Q: The target is the bacterial S23 ribosomal protein, with this sequence: MVENKFNFEDLRVYQLVLELVDRIYELTKNWPREEVFGLTNQLRRAIVSILLNIAEGSSRTKKDFKHFLDLARGSLYECIACLQVALNQKYLSREEYQELYSRLQTVSKMISALKRSIK

The starting minibinder is: SEDEDDEEARAILRGMASRTVGEELIKDLRERGVEATADSMSRDDVEAALEALLERLGLEASPDIAELIVDAVLEIFEEEAAQ

Folding the sequences together gives this model.
């Protein structure tokens, strides 16, 4: 039924997450080369960490899964911080930052909803 | 049952997240000039590439998750070869 209907709407939001990861990799590949071991690496690490924490947590006990979802949220906040620094350095436009920020907030809501669905 | 639905949802999430990491591995390889196709990379090659990527990023994956990521990469290779 529609009672906590995550099944359908979560898939749409989840597809947005996948597109967001791809967009971040595309944006960062043109950033200055001096950032390869700096901000670019940090942002790419944070994005991959979100995915790994979701994957690792989903294979564990329900209690452990909640913990891994908290870790994923921490990595998401790191992504936002990296993007804010990149905005200040003019590596991306304010319009691009606002787009990414909004999409990351949607991901944060998805993680929270998933966490709440775990007893 | 809720337990069965819960496990199904978790399996879907695990598969999707693992596949997304696999896609990023392929992109990383191609950015570095590596030919990443079914003809050029064995399973062992993909395993080594994943280990190298994770080490470079300072991340780790459990053996079970690493296996899912490698499986996903090999599936992507087969999908691309079928086109």
């Amino acid at each position: 039924m529609v009672e906590n209907k995550f099944n359908f709407e979560d898939l749409r939001v989840y597809q947005l997450v996948l597109e967001l990861v791809d967009r971040i990799y595309e944006l960062t590949k043109n950033w200055p080369r001096e950032e390869v071991f700096g901000l670019t690496n940090q942002l790419r690490r944070a994005i991959v960490s979100i995915l790994l924490n979701i994957a690792e947590g989903s294979s564990r006990t329900k209690k452990d899964f909640k913990h891994f979802l908290d870790l994923a949220r921490g990595s998401l906040y790191e992504c936002i911080a990296c993007l804010q620094v990149a905005l200040n350095q003019k590596y991306l436009s304010r319009e691009e930052y606002q787009e990414l920020y909004s999409r990351l907030q949607t991901v944060s809501k998805m993680i929270s909803a998933l966490k709440r669905s775990i007893k | 049952s809720e337990d069965e639905d819960d496990e199904e949802a978790r399996a879907i999430l695990r598969g999707m997240a693992s596949r997304t990491v696999g896609e990023e591995l392929i992109k990383d390889l191609r950015e570095r000039g590596v030919e990443a196709t079914a003809d050029s990379m064995s399973r062992d090659d993909v395993e080594a590439a994943l280990e190298a990527l994770l080490e470079r990023l300072g991340l780790e994956a459990s053996p079970d998750i690493a296996e899912l990521i490698v499986d996903a990469v090999l599936e992507i290779f087969e999908e691309e070869a079928a086109q």

A: All the structures and binding outcomes here are computed predictions rather than measurements.

Q: Binder R14, in helix 1, rests against target S58 and S59 and hydrogen-bonds to the S58 backbone. Would R14V be a step backward?

A: Yes, predicted binding worsens, so the start remains the working design. The variant cannot be placed reliably, but valine's side chain has no way to supply that hydrogen bond.

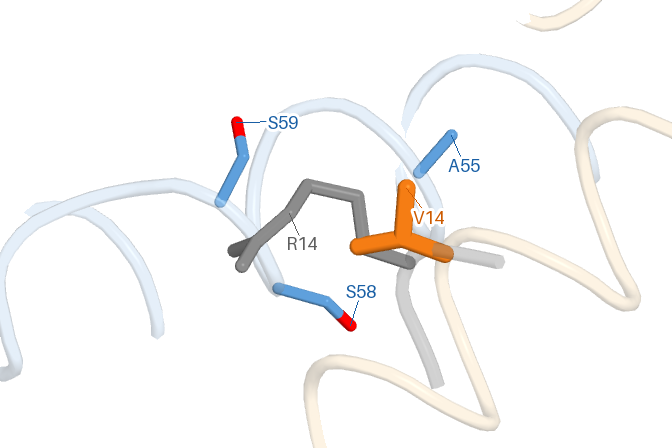
R14V beside target A55, S58 and S59, with the old side chain gray, the new one orange and target residues blue. Throughout, dashed lines are the polar contacts of just the one model drawn; a bond that most other predictions lack is treated as absent in the text.

Q: Binder loop residue L59 nestles against target R45, V48, S49 and L52. Can you tell me whether L59Y improves or worsens binding?

A: It worsens predicted binding greatly, and L59 stays. No dependable arrangement emerges; tyrosine may be too bulky for a site that accommodates leucine.

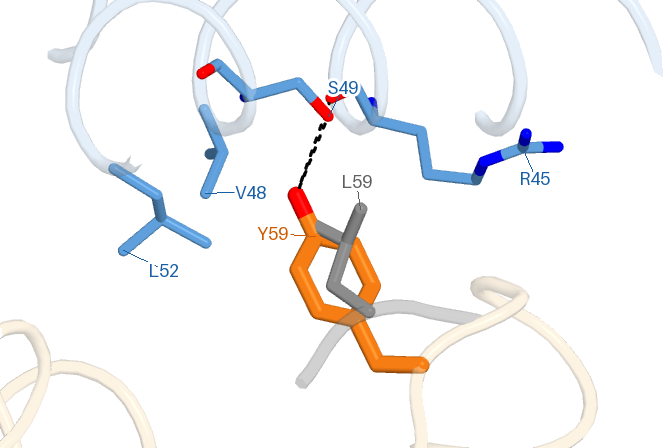
L59Y with target R45, V48, S49 and L52.

Q: Binder V21, in helix 1, contacts target L51 and L52. With V21N, is binding tightened or loosened?

A: Loosened sharply, by the look of the prediction, so valine stays. The new contacts are uncertain, but a polar amide probably suits those leucines poorly.

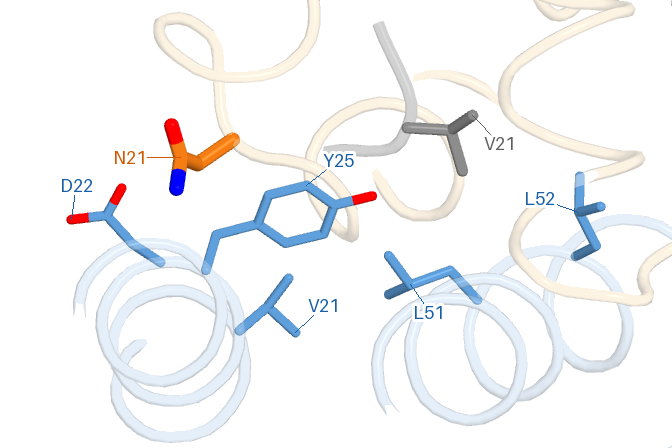
V21N overlaid on the earlier design's pose, with target V21, D22, Y25, L51 and L52.

Q: Binder E23, in helix 1, makes no consistent target contact. Would E23H tighten or loosen the grip?

A: Tighten it, the prediction says, and E23H joins the working design. Histidine has no consistent partner either, though binder L13 gains contact with target I54. Removing a negative charge might help, but the contacts offer no direct explanation.

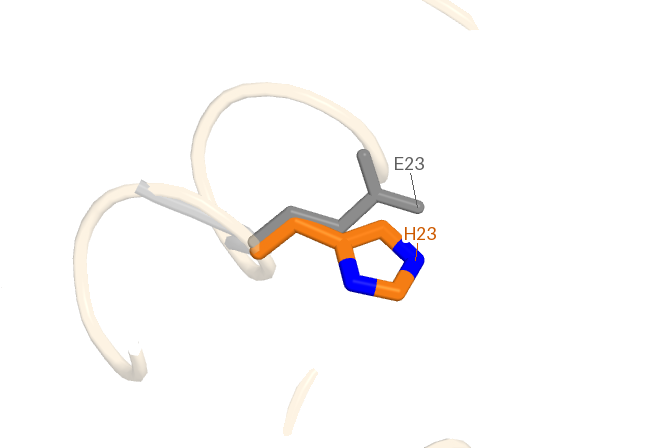
E23H, with no target residue near enough to draw.

Q: Binder R14 now touches target A55 and S59, still bonding to the S58 backbone. What happens to affinity when R14L is introduced?

A: Predicted affinity falls steeply, and arginine stays. The binder's placement becomes unclear, suggesting that hydrophobic bulk cannot replace arginine's reach and hydrogen bonding.

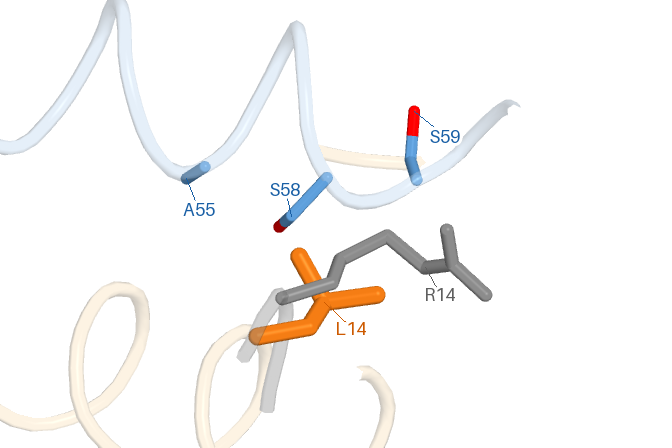
R14L with target A55, S58 and S59.

Q: Binder T20, in helix 1, lies against target L18 and L51. Explain briefly how T20F changes binding.

A: It severely erodes predicted binding and is dropped. Phenylalanine keeps those partners and adds target Y14 and V17, while binder D6 loses its salt bridge to target K62. The rigid ring may fit awkwardly, shifting the helix despite touching more residues.

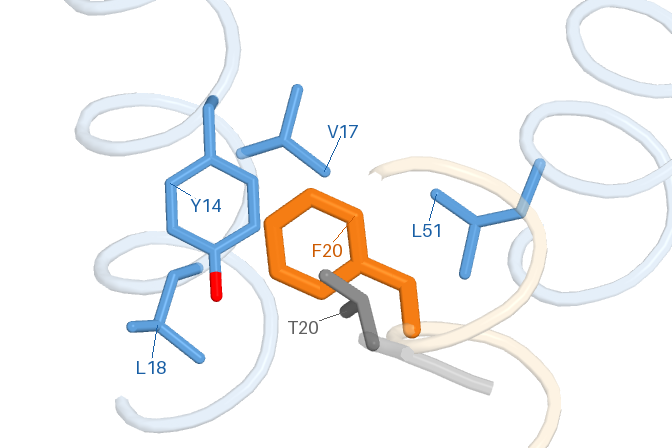
T20F with target Y14, V17, L18 and L51.

Q: Binder K27, in helix 1, forms a salt bridge with target D22. Would K27D be a step backward?

A: Yes, modelled binding worsens, so lysine stays. Aspartate puts a negative charge beside target D22, probably turning attraction into repulsion. Binder E24 leaves that acid's vicinity and meets target V48, apparently without making up the loss.

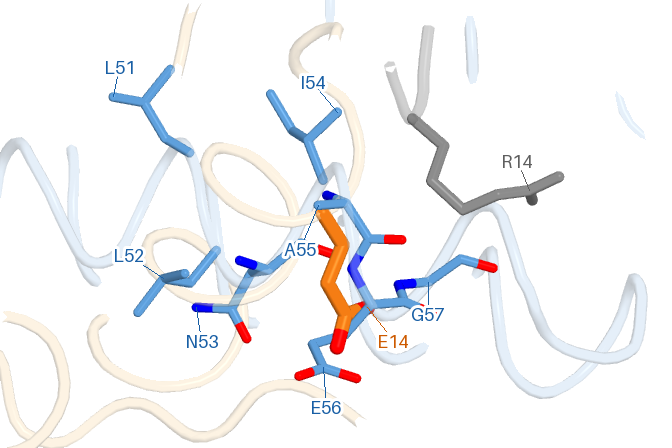
R14E overlaid on the earlier design's pose, with target L51 through G57.

Q: That leaves the matching charge reversal at binder R14, which contacts target A55, S58 and S59. Where does R14E fit, and does it improve or worsen binding?

A: It comes just before K27D, on the same working design, and worsens predicted binding greatly, so R14 stays. Its placement is unreliable, but glutamate's charged side chain cannot donate the hydrogen bond to target S58. Valine and leucine share that shortcoming.

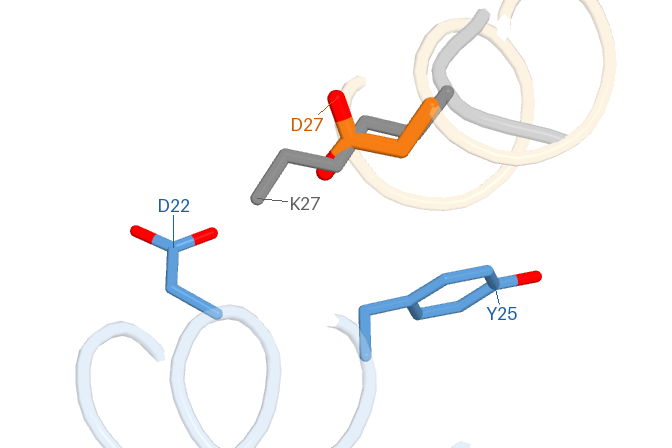
K27D with target D22 and Y25.

Q: Binder L57, in helix 2, leans on target R45 and V48. With L57I, is binding tightened or loosened?

A: Loosened considerably in the prediction, so leucine stays. Isoleucine keeps both partners, but binder D6 loses its bridge to target K62, and contacts around binder T20 and E24 rearrange. Branching closer to the backbone may change how the binder sits.

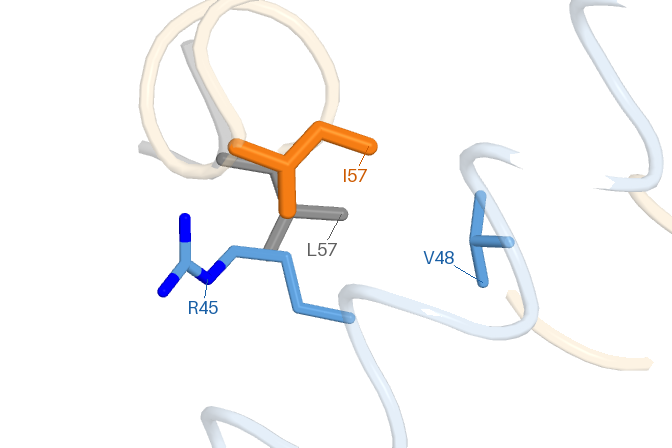
L57I with target R45 and V48, the old binder overlaid on the new pose.

Q: Binder R10, in helix 1, hydrogen-bonds to the backbones of target S58 and R60 and lies against S58 and F65. Would R10A tighten or loosen the grip?

A: It is predicted to loosen it greatly and is discarded. No trustworthy placement emerges. Alanine presumably gives up both the hydrogen bonds and the packing of arginine's long stem.

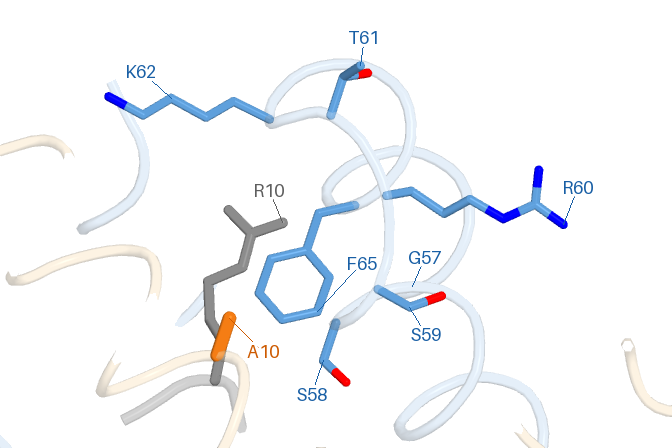
R10A with target residues including S58, R60 and F65.

Q: Binder E8, in helix 1, touches target K5. What happens to affinity with E8Y?

A: Computed affinity drops sharply, so glutamate stays. Tyrosine finds no lasting partner, although binder A17 gains a backbone hydrogen bond to target Y14 and binder T20 reaches target V21. Losing an acid near lysine may matter, but the contacts hardly explain so large a drop.

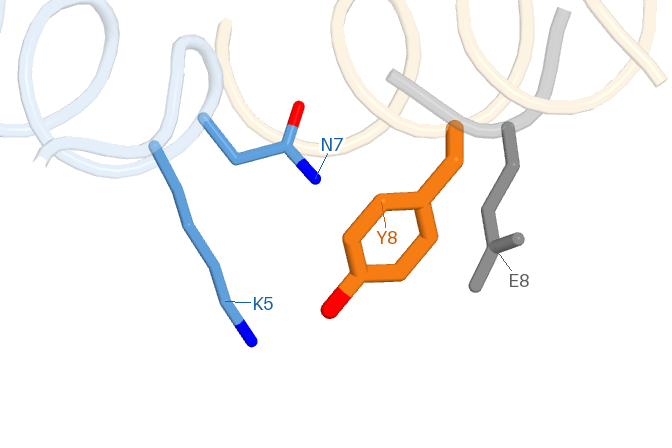
E8Y with target K5 and N7.

Q: Return to binder R10, with its contacts to target S58, R60 and F65. Explain how R10L changes binding.

A: It erodes predicted binding, and arginine stays. Leucine still lies against target S58 and F65 but loses the hydrogen bonds. Since alanine costs more, both packing and hydrogen bonding probably contribute.

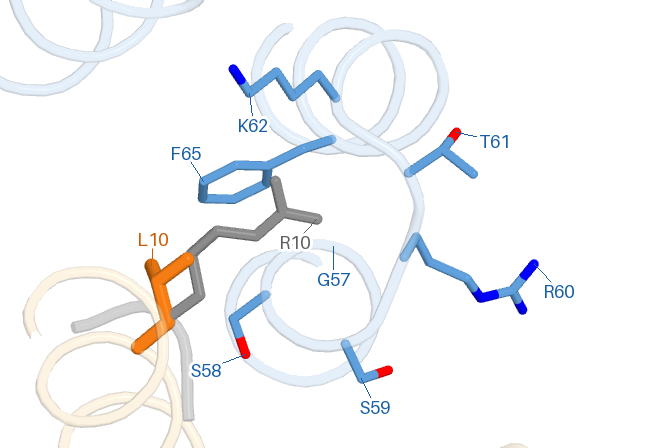
R10L with target residues including S58, R60 and F65.

Q: Binder M16, in helix 1, contacts target L11 and Y14. Would M16E be a step backward?

A: Yes, binding is expected to worsen, so methionine stays. Glutamate keeps only target Y14, while binder A9 and I12 pick up target F6 and L11, respectively. A charge likely suits this hydrophobic patch less well.

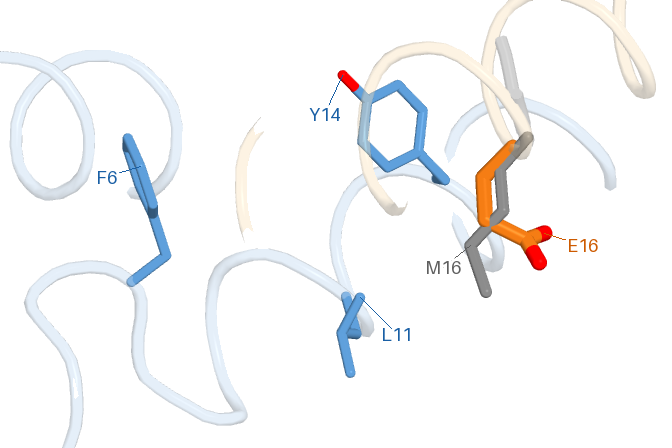
M16E with target F6, L11 and Y14.

Q: Binder T20 still sits against target L18 and L51. Can you tell me whether T20L improves or worsens binding?

A: It improves predicted binding greatly and joins E23H in the working design. Leucine contacts target Y14, V17, L18 and L51. Binder K27 and E31 reach target Y25, and binder E24 meets target V48 and no longer sits close to target D22. Phenylalanine reaches the same residues as leucine, so leucine's smaller, more adaptable shape probably makes the difference.

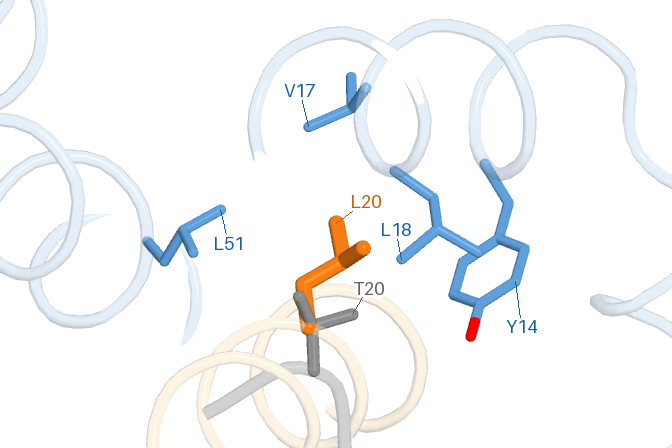
T20L with target Y14, V17, L18 and L51.

Q: Binder loop residue A61 just grazes target L52 and E56. With A61K, is binding tightened or loosened?

A: Loosened a great deal, according to the prediction, so alanine stays. The bound arrangement is uncertain. Despite the nearby acid, there may be too little room for lysine.

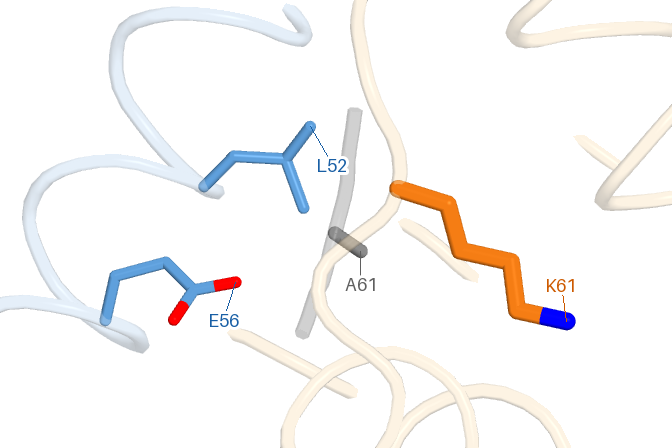
A61K overlaid on the earlier design's pose, with target L52 and E56.

Q: Binder A36, in a loop, has no regular target partner. Would A36L tighten or loosen the grip?

A: Likely neither, by the prediction, and the working design keeps alanine. Leucine also finds no partner, which probably explains the indifference, though binder E31 loses contact with target Y25.

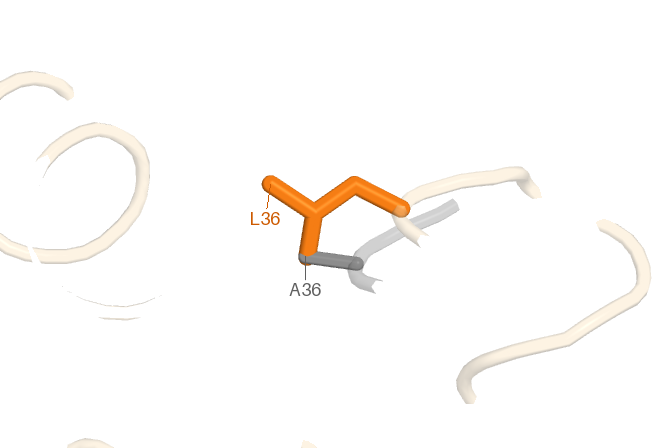
A36L, with no target residue near enough to draw.

Q: Binder I12, in helix 1, has no persistent target contact. What happens to affinity with I12M?

A: Predicted affinity holds steady, so isoleucine stays. Methionine reaches target F6, but that contact seems to add little.

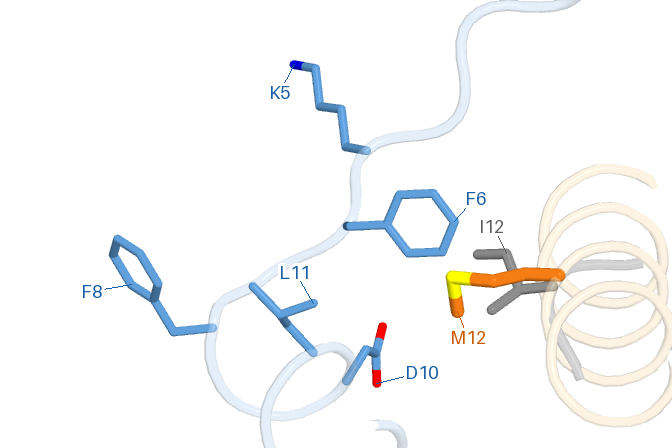
I12M with target K5, F6, F8, D10 and L11.

Q: Binder E24, in helix 1, now rests on target V48. Explain how E24A changes binding.

A: It boosts predicted binding and enters the working design. Alanine only brushes target V21, Y25 and V48. Binder L57 gains target R44, while binder E31 loses target Y25. The benefit may come from removing a charge from a largely hydrophobic patch.

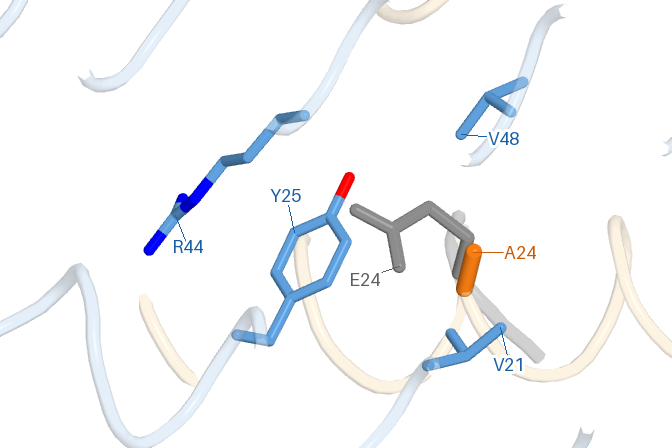
E24A with target V21, Y25, R44 and V48.

Q: Given binder A24's light contact with target V21, Y25 and V48, would A24Y be a step backward?

A: No, more like standing still in the prediction, so alanine stays. Tyrosine presses against those residues and binder D28 hydrogen-bonds to target Y25. Binder E31 regains target Y25 but loses its salt bridge to target R44, so gains and losses may cancel.

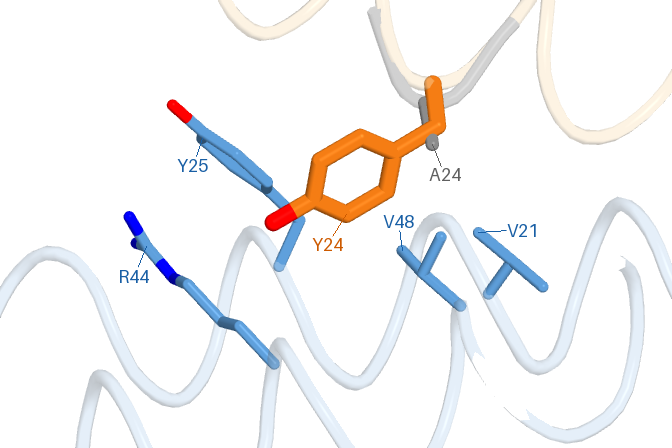
A24Y with target V21, Y25, R44 and V48.

Q: Which design is best overall?

A: The one carrying T20L, E23H and E24A, predicted to bind far better than the start, with a confidently modelled interface: SEDEDDEEARAILRGMASRLVGHALIKDLRERGVEATADSMSRDDVEAALEALLERLGLEASPDIAELIVDAVLEIFEEEAAQ

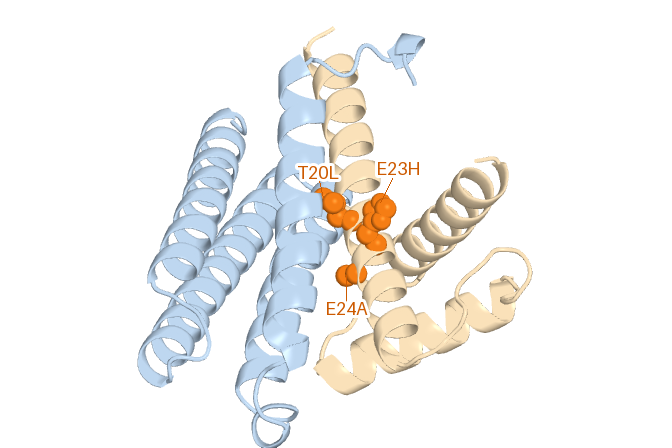
The whole final complex, target pale blue and binder pale orange, with T20L, E23H and E24A as orange spheres.

Q: What does this target want from a binder?

A: The predictions favor a hydrophobic center with well-matched shapes. Binder L20 fits target Y14, V17, L18 and L51; binder V21 covers target L51 and L52; and binder M16 lies on target Y14. Binder L57 and L59 cover the patch around target R45 and V48.

Around that center, they favor arginines at binder positions 10 and 14 for hydrogen bonds to the target backbone at R60 and S58, and lysine at 27, whose partner in the final model is target E26. Binder position 23 does better with histidine, which ends up bonding to target Y14, and position 24 with uncharged alanine or tyrosine. Binder E8 and A61 are best kept.

They disfavor polar or charged replacements at binder 16 and 21, aromatic rings at 20 and 59, isoleucine at 57, and charge reversals at 14 and 27. Extra contacts alone do not ensure better predicted binding.